An exposed β-strand poses a double chemical problem: its backbone offers hydrogen bonds that water already satisfies, and its side chains mix greasy surfaces with charges. A binder has to displace that water and suit both. The target here, a RidA family protein from Actinomadura sp., presents such a strand near its N-terminus, and the binder is an 88-residue miniprotein. Every structure below is computed, and every effect on binding comes from calculation rather than experiment.

Target sequence: MAAEIIRINPESLHETPGYHHITVAEAGRTAHLAGQCPLDRSGSLVGPGSIEAQVDQVVENALAALAAVEARPQDVVRSVIYVRSDDREDLSTAWSRLTASDLGPAFTSASTLLGVAQLGFPGQLVEVDLTAALPG

Starting binder: HETFYEVGRRVIAAARELDPELFDESPDAPYSVEEYSFRAKLGPDGRIARAALTVYYFDYNEGRNRSATYRFALDEDGNLHLLDIVRR

The predicted pose of the binder on its target:
């Protein structure tokens, strides 16, 4: 049986665009993924200069990482999305692409979206950090 | 006082009693539950007075994603009273 995960939006908090304020999972094993970056298997950047192309590679990598521990996107309880930009439109672009992808169910969890000055790899525009609850 | 999580678990249990086929986990099950989304509102005394659970699921017979929303009132003793069920 899959672990029960409850997503909670108390009515005293603002409406959200698809994520929940709180995600609670039963005690059990937790998978903490490293921040997923837009690199291919050889470590080369995919989609230079393109947030959407970089999101697509991050989605592919995140799905592979989740599958390695037999987690589904809906098993994600926490997500943090980093976008290298001071322009809110770029943040909206990344959010829209992520939520529309096969990784989309991960972003109904407790989620944070940030613009940052830099990310760790040259040319990197996007990074996604996920935590998943694993079945016992 | 019960927490939001504790009420959420009770509401899920109530939904399972109301719609047991929806939560059937057998290999032939007609539905696959994918997400529990819980909302609740505090009354004047600071206790939960209204609760709503939306269950998102895949319907294998219709080949599409669907949802069922169960709305409850909680009385002064904390008992759940079903208000309605909206299915989409």
């Amino acid at each position: 049986m899959a672990a029960e995960i409850i997503r909670i939006n108390p009515e005293s908090l603002h409406e959200t665009p698809g994520y929940h304020h709180i995600t609670v999972a039963e005690a059990g094993r937790t998978a903490h993924l490293a921040g997923q970056c837009p690199l291919d298997r050889s470590g080369s950047l995919v989609g230079p200069g393109s947030i959407e192309a970089q999101v697509d590679q991050v989605v592919e990598n995140a799905l592979a990482a989740l599958a390695a521990v037999e987690a589904r996107p809906q098993d994600v309880v926490r997500s943090v999305i980093y976008v290298r930009s001071d322009d809110r439109e770029d943040l909206s672009t990344a959010w829209s692409r992520l939520t529309a992808s096969d990784l989309g169910p991960a972003f109904t969890s407790a989620s944070t979206l940030l613009g940052v000055a830099q990310l760790g790899f040259p040319g990197q525009l996007v990074e996604v950090d996920l935590t998943a609850a694993l079945p016992g | 006082h019960e927490t939001f999580y504790e009420v959420g678990r009770r509401v899920i249990a109530a939904a399972r009693e109301l719609d047991p086929e929806l939560f059937d986990e057998s290999p032939d099950a007609p539905y696959s539950v994918e997400e529990y989304s819980f909302r609740a509102k505090l009354g004047p005394d600071g206790r939960i007075a209204r609760a709503a659970l939306t269950v998102y699921y895949f319907d294998y017979n219709e080949g599409r994603n669907r949802s069922a929303t169960y709305r409850f009132a909680l009385d002064e003793d904390g008992n759940l009273h079903l208000l309605d069920i909206v299915r989409r």

The binder's first strand pairs with target R7, N9 and E11, while its first helix covers target I6, I8, P10 and V24. Each candidate is compared with the parent, the best design so far. Changes are always in the binder, and target residues are marked as such.

R39, on the first strand, only grazes target N9 and E11. Is binding better after R39L?

Prediction: No, it is far worse, and the candidate cannot be placed reliably. Losing a positive charge near target E11 may matter, but such faint contacts do not explain so large a drop.

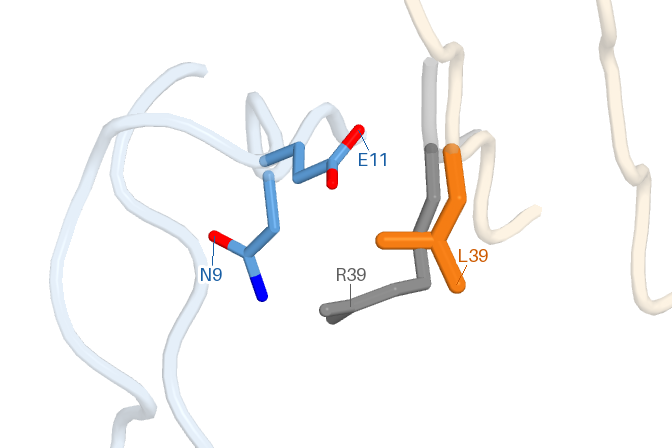
R39L near target N9 and E11, with the old side chain gray, the new one orange and target residues blue. These views use one predicted model apiece and draw its polar contacts as dashes; only those that persist from model to model count as bonds in the text.

In the helix, F4 rests on target I8 and P10, and R9 brushes target I6. On the strand, F38 touches target I8 and makes backbone hydrogen bonds to target R7 and N9. Should F4W+R9D+F38W go into affinity maturation?

Prediction: No; it seems to undermine binding severely, leaving no trustworthy pose. Two tryptophans may crowd target I8, though the charge reversal could also contribute.

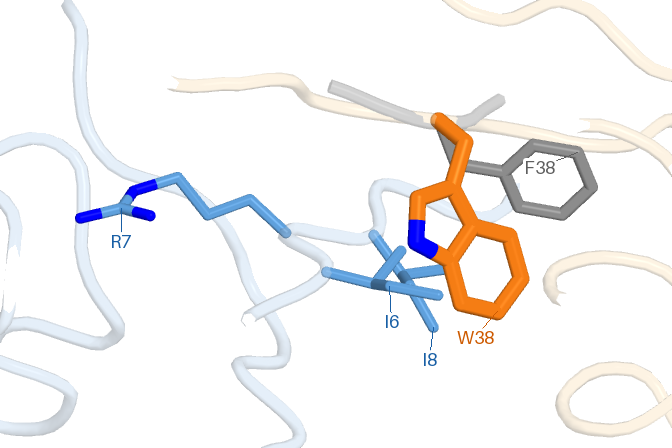
F38W, laid onto the parent's pose, beside target I6, R7 and I8.

Next to the lightly engaged R39, A40 makes a backbone hydrogen bond to target E11. Would R39I+A40M make the binder better?

Prediction: Probably not; it looks about unchanged. I39 lies against target E11 and M40's backbone bonds to both target N9 and E11, but I12 loses contact with target I6. Gains and losses may cancel, and arginine at 39 appears dispensable in this pairing.

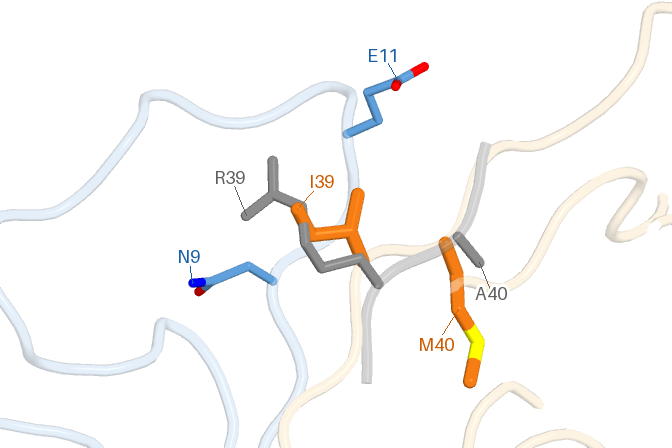
R39I and A40M with target N9 and E11.

F4 covers target I8 and P10, while E17, in the same helix, has no lasting target contact. Is F4M+E17A a good or bad idea for binding?

Prediction: Good idea; affinity rises, and this becomes the parent. M4 keeps both contacts and A17 makes none. Flexible methionine may fit this nonpolar patch better than a rigid ring, though neither change is tested alone.

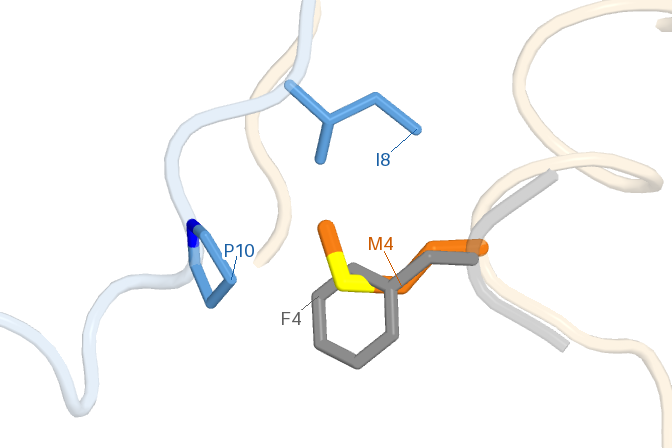
F4M against target I8 and P10.

In the new parent, A40 only skims target E11, and K41 lies against it. Is binding better after A40Y+K41V?

Prediction: No, much worse, with no dependable placement. Valine gives up lysine's reach and charge beside an acidic residue, and tyrosine may be awkward at 40; either could be responsible.

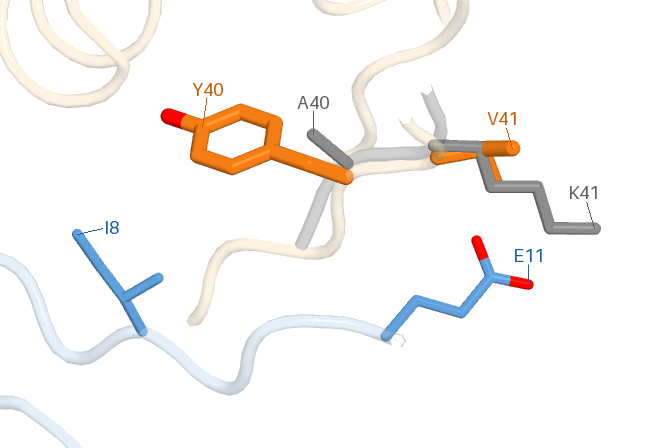
A40Y and K41V, laid onto the parent's pose, near target I8 and E11.

Strand residue E35 touches target R7 and hydrogen-bonds to target T108. F38 pairs with the target strand and meets target I8, and K41 meets target E11. Should E35Y+F38H+K41E go into affinity maturation?

Prediction: No; it seems to weaken binding sharply, and the pose becomes uncertain. Plausibly, polar histidine suits target I8 poorly and E41 repels target E11, but the three effects cannot be separated.

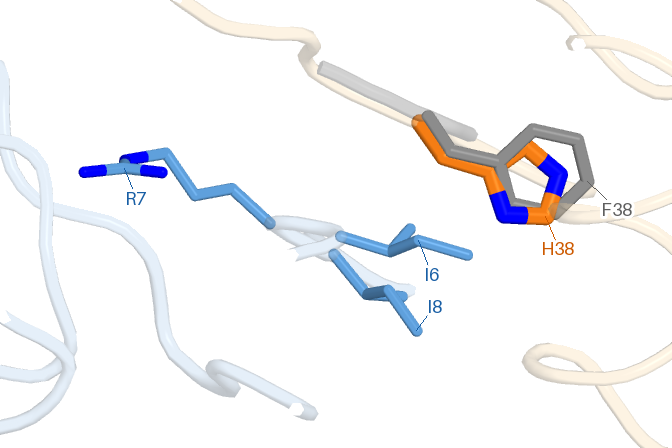
F38H beside target I6, R7 and I8.

E35 reaches target R7 and T108, and A40 sits at the edge of target E11. Would E35D+A40E make the binder better?

Prediction: Probably not; it looks far worse, and no convincing complex emerges. Shorter aspartate may cover target R7 less well, while E40 could put like charges side by side.

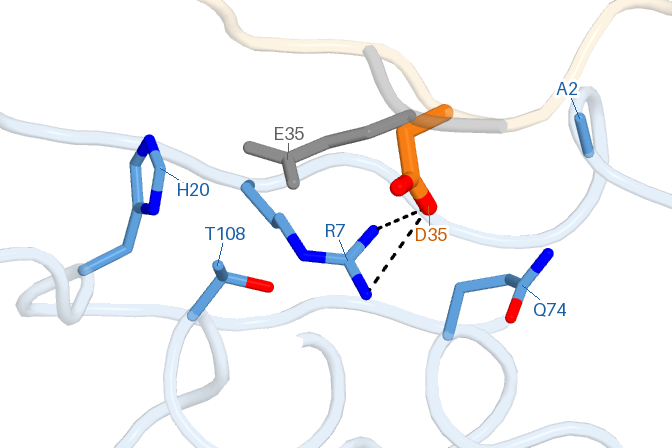
E35D amid target A2, R7, H20, Q74 and T108.

M4 covers target I8 and P10, helix residue I12 touches target E4 and I6, and strand residue S37 hydrogen-bonds to target H20. Good idea or bad for binding: M4A+I12H+S37Q?

Prediction: Bad idea; binding drops steeply and the binder's position is unresolved. The changes probably strip away nonpolar cover, and glutamine may be too long to reproduce serine's hydrogen bond.

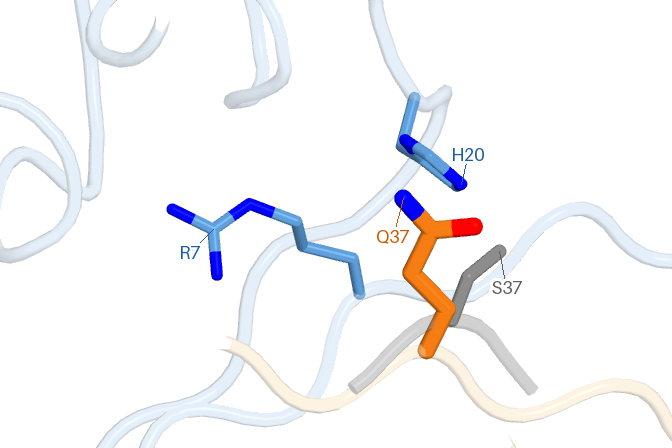
S37Q near target R7 and H20.

G8, in the helix, just brushes target I6, while F38 sits against target I8. Is binding better after G8L+F38W?

Prediction: No, it is far worse, without a credible pose. Both changes add bulk where helix and strand meet the target, so crowding is a reasonable guess.

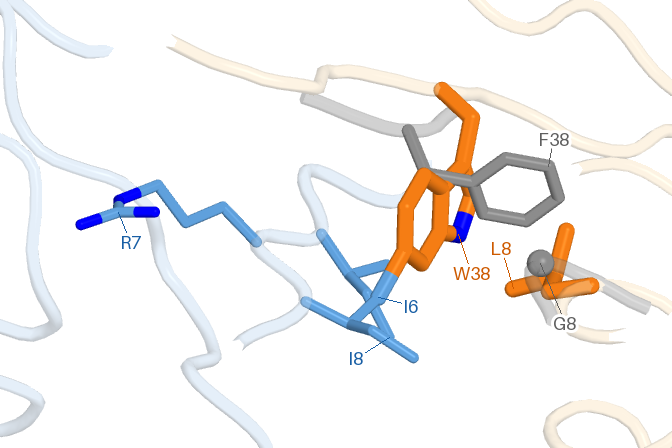
G8L and F38W beside target I6, R7 and I8.

Y36 touches target E4 and pairs its backbone with target R7. F38 continues that pairing over target I8, and L53, on the second strand, has no persistent target contact. Should Y36I+F38L+L53V go into affinity maturation?

Prediction: No; it seems to undermine binding, and the pose is unreliable. All three side chains shrink, which might loosen the interface or the binder's own core.

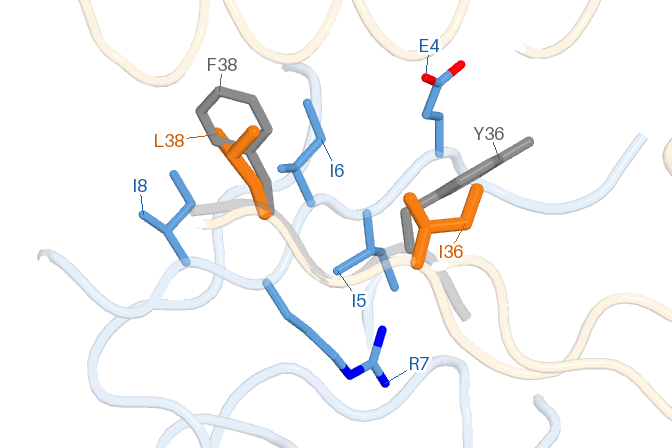
Y36I and F38L along target E4, I5, I6, R7 and I8.

G8 lies close to target I6, and I12 contacts target E4 and I6. Would G8T+I12K make the binder better?

Prediction: Probably not; it looks much worse, with no well-defined complex. Threonine may lack room at 8, and lysine would bring a charge against greasy target I6.

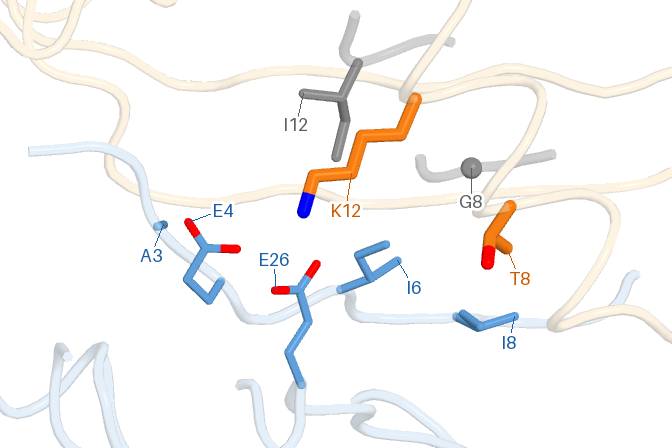
G8T and I12K with target A3, E4, I6, I8 and E26.

F38 bonds through its backbone to target R7 and N9, with its ring on target I8. Is F38L alone a good or bad idea for binding?

Prediction: Good idea; affinity rises, and the change is carried forward. L38 keeps all those contacts, R39 gains a salt bridge to target E15, and A40 regains its backbone bond to target E11. Leucine may let the strands settle together more closely. The earlier loss with Y36I+F38L+L53V therefore points to the other two changes, or to the combination.

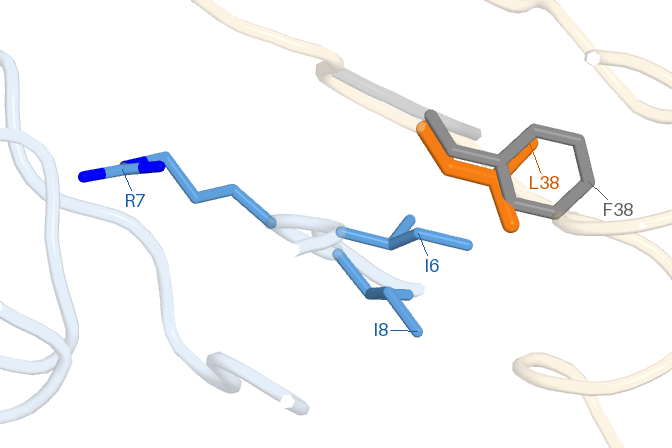
F38L beside target I6, R7 and I8.

E35 now touches and forms a salt bridge with target R7, and hydrogen-bonds to target T108. I48, in a loop, and A73, on the third strand, make no sustained target contact. Is binding better after E35L+I48V+A73E?

Prediction: Better, yes, and this is the next parent. L35 gives up both polar bonds but stays against target R7, and A40 adds a backbone bond to target N9. V48 and E73 remain off the interface. Leucine may suit the hydrocarbon stem of arginine, although the three changes share the credit.

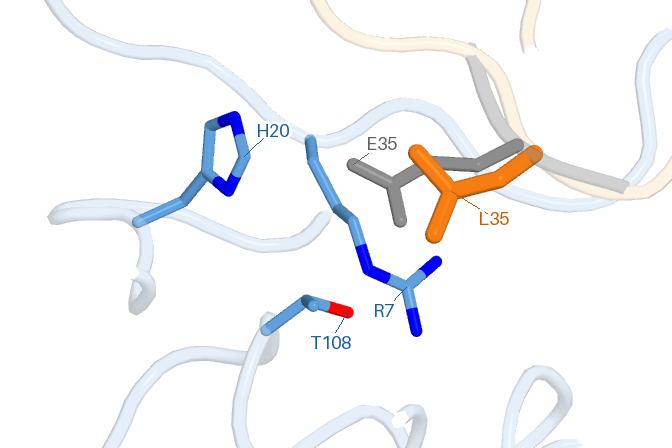
E35L with target R7, H20 and T108.

Loop residue E25 grazes target M1. Y36 pairs with target R7, and L38 pairs with target R7 and N9 while touching target I8. Should E25D+Y36S+L38V go into affinity maturation?

Prediction: No; it seems to weaken binding. V38 keeps leucine's contacts and R9 gains one with target I6, but D25 drifts off the target and S36 loses the backbone bond to target R7. Serine favors strands less than tyrosine does, so the pairing may fray there.

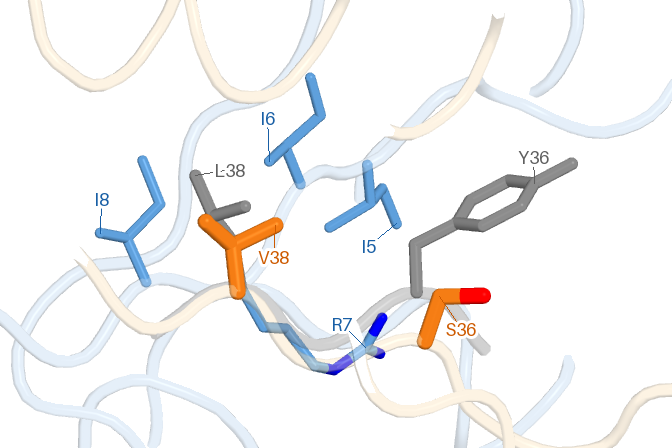
Y36S and L38V along target I5, I6, R7 and I8.

R64, on the third strand, has no regular target contact. Would R64V make the binder better?

Prediction: Probably not; it looks unchanged, so the parent stays. V64 is also away from the target, which likely explains the indifference. A new hydrogen bond from E34 to target Q74 brings no clear benefit.

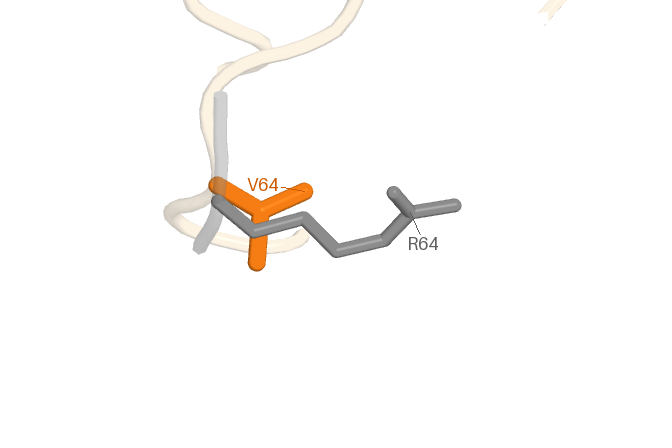
R64V, with no target residue close enough to draw.

Neither V11 in the first helix nor A52 on the second strand keeps contact with the target. Good idea or bad for binding: V11A+A52S?

Prediction: Neither, really; binding holds steady and the parent is kept. Both new residues stay off the interface, and the fold apparently tolerates them.

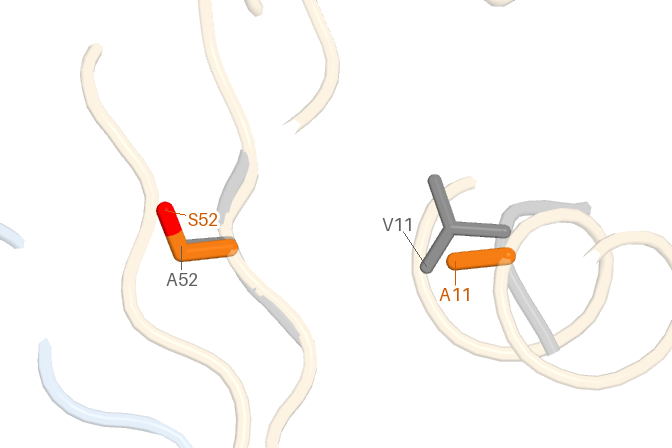
V11A and A52S, with no target residue close enough to draw.

The best design overall carries F4M+E17A+E35L+F38L+I48V+A73E. It is predicted to bind far better than the start, with a confidently modelled interface.

Final binder: HETMYEVGRRVIAAARALDPELFDESPDAPYSVELYSLRAKLGPDGRVARAALTVYYFDYNEGRNRSATYRFELDEDGNLHLLDIVRR

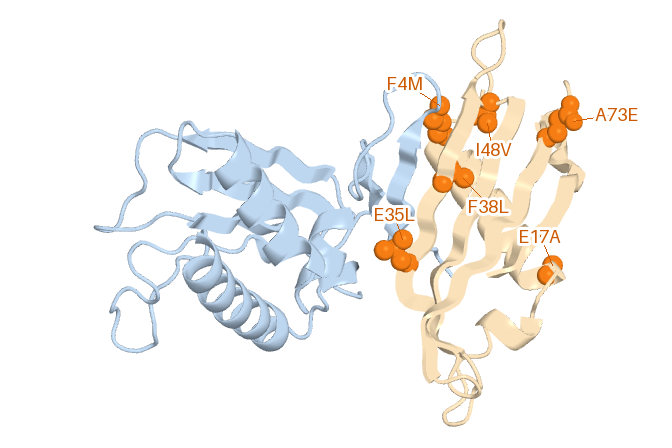
The final complex, target pale blue and binder pale orange, with side chains that differ from the start as orange spheres.

The predictions favor a binder that pairs its backbone with target R7, N9 and E11 through positions 36, 38 and 40, and covers the neighboring nonpolar surface with moderately sized side chains. Leucine at 38, against target I8, is the best-supported choice. M4 on target I8 and P10, and L35 on target R7, come from successful combinations. Y5 covers target I6 and V24, and I12 also meets target I6.

Polar contacts border this core: S37 with target H20, Y5 and R9 with target E26, R39 with target E11 and E15, and K41 with target E11. The predictions favor keeping these, along with tyrosine at 36 and glycine at 8. They disfavor tryptophan or histidine at 38, polar residues at 12, and acids at 40 or 41 near target E11, though each of these warnings rests on candidates with several changes.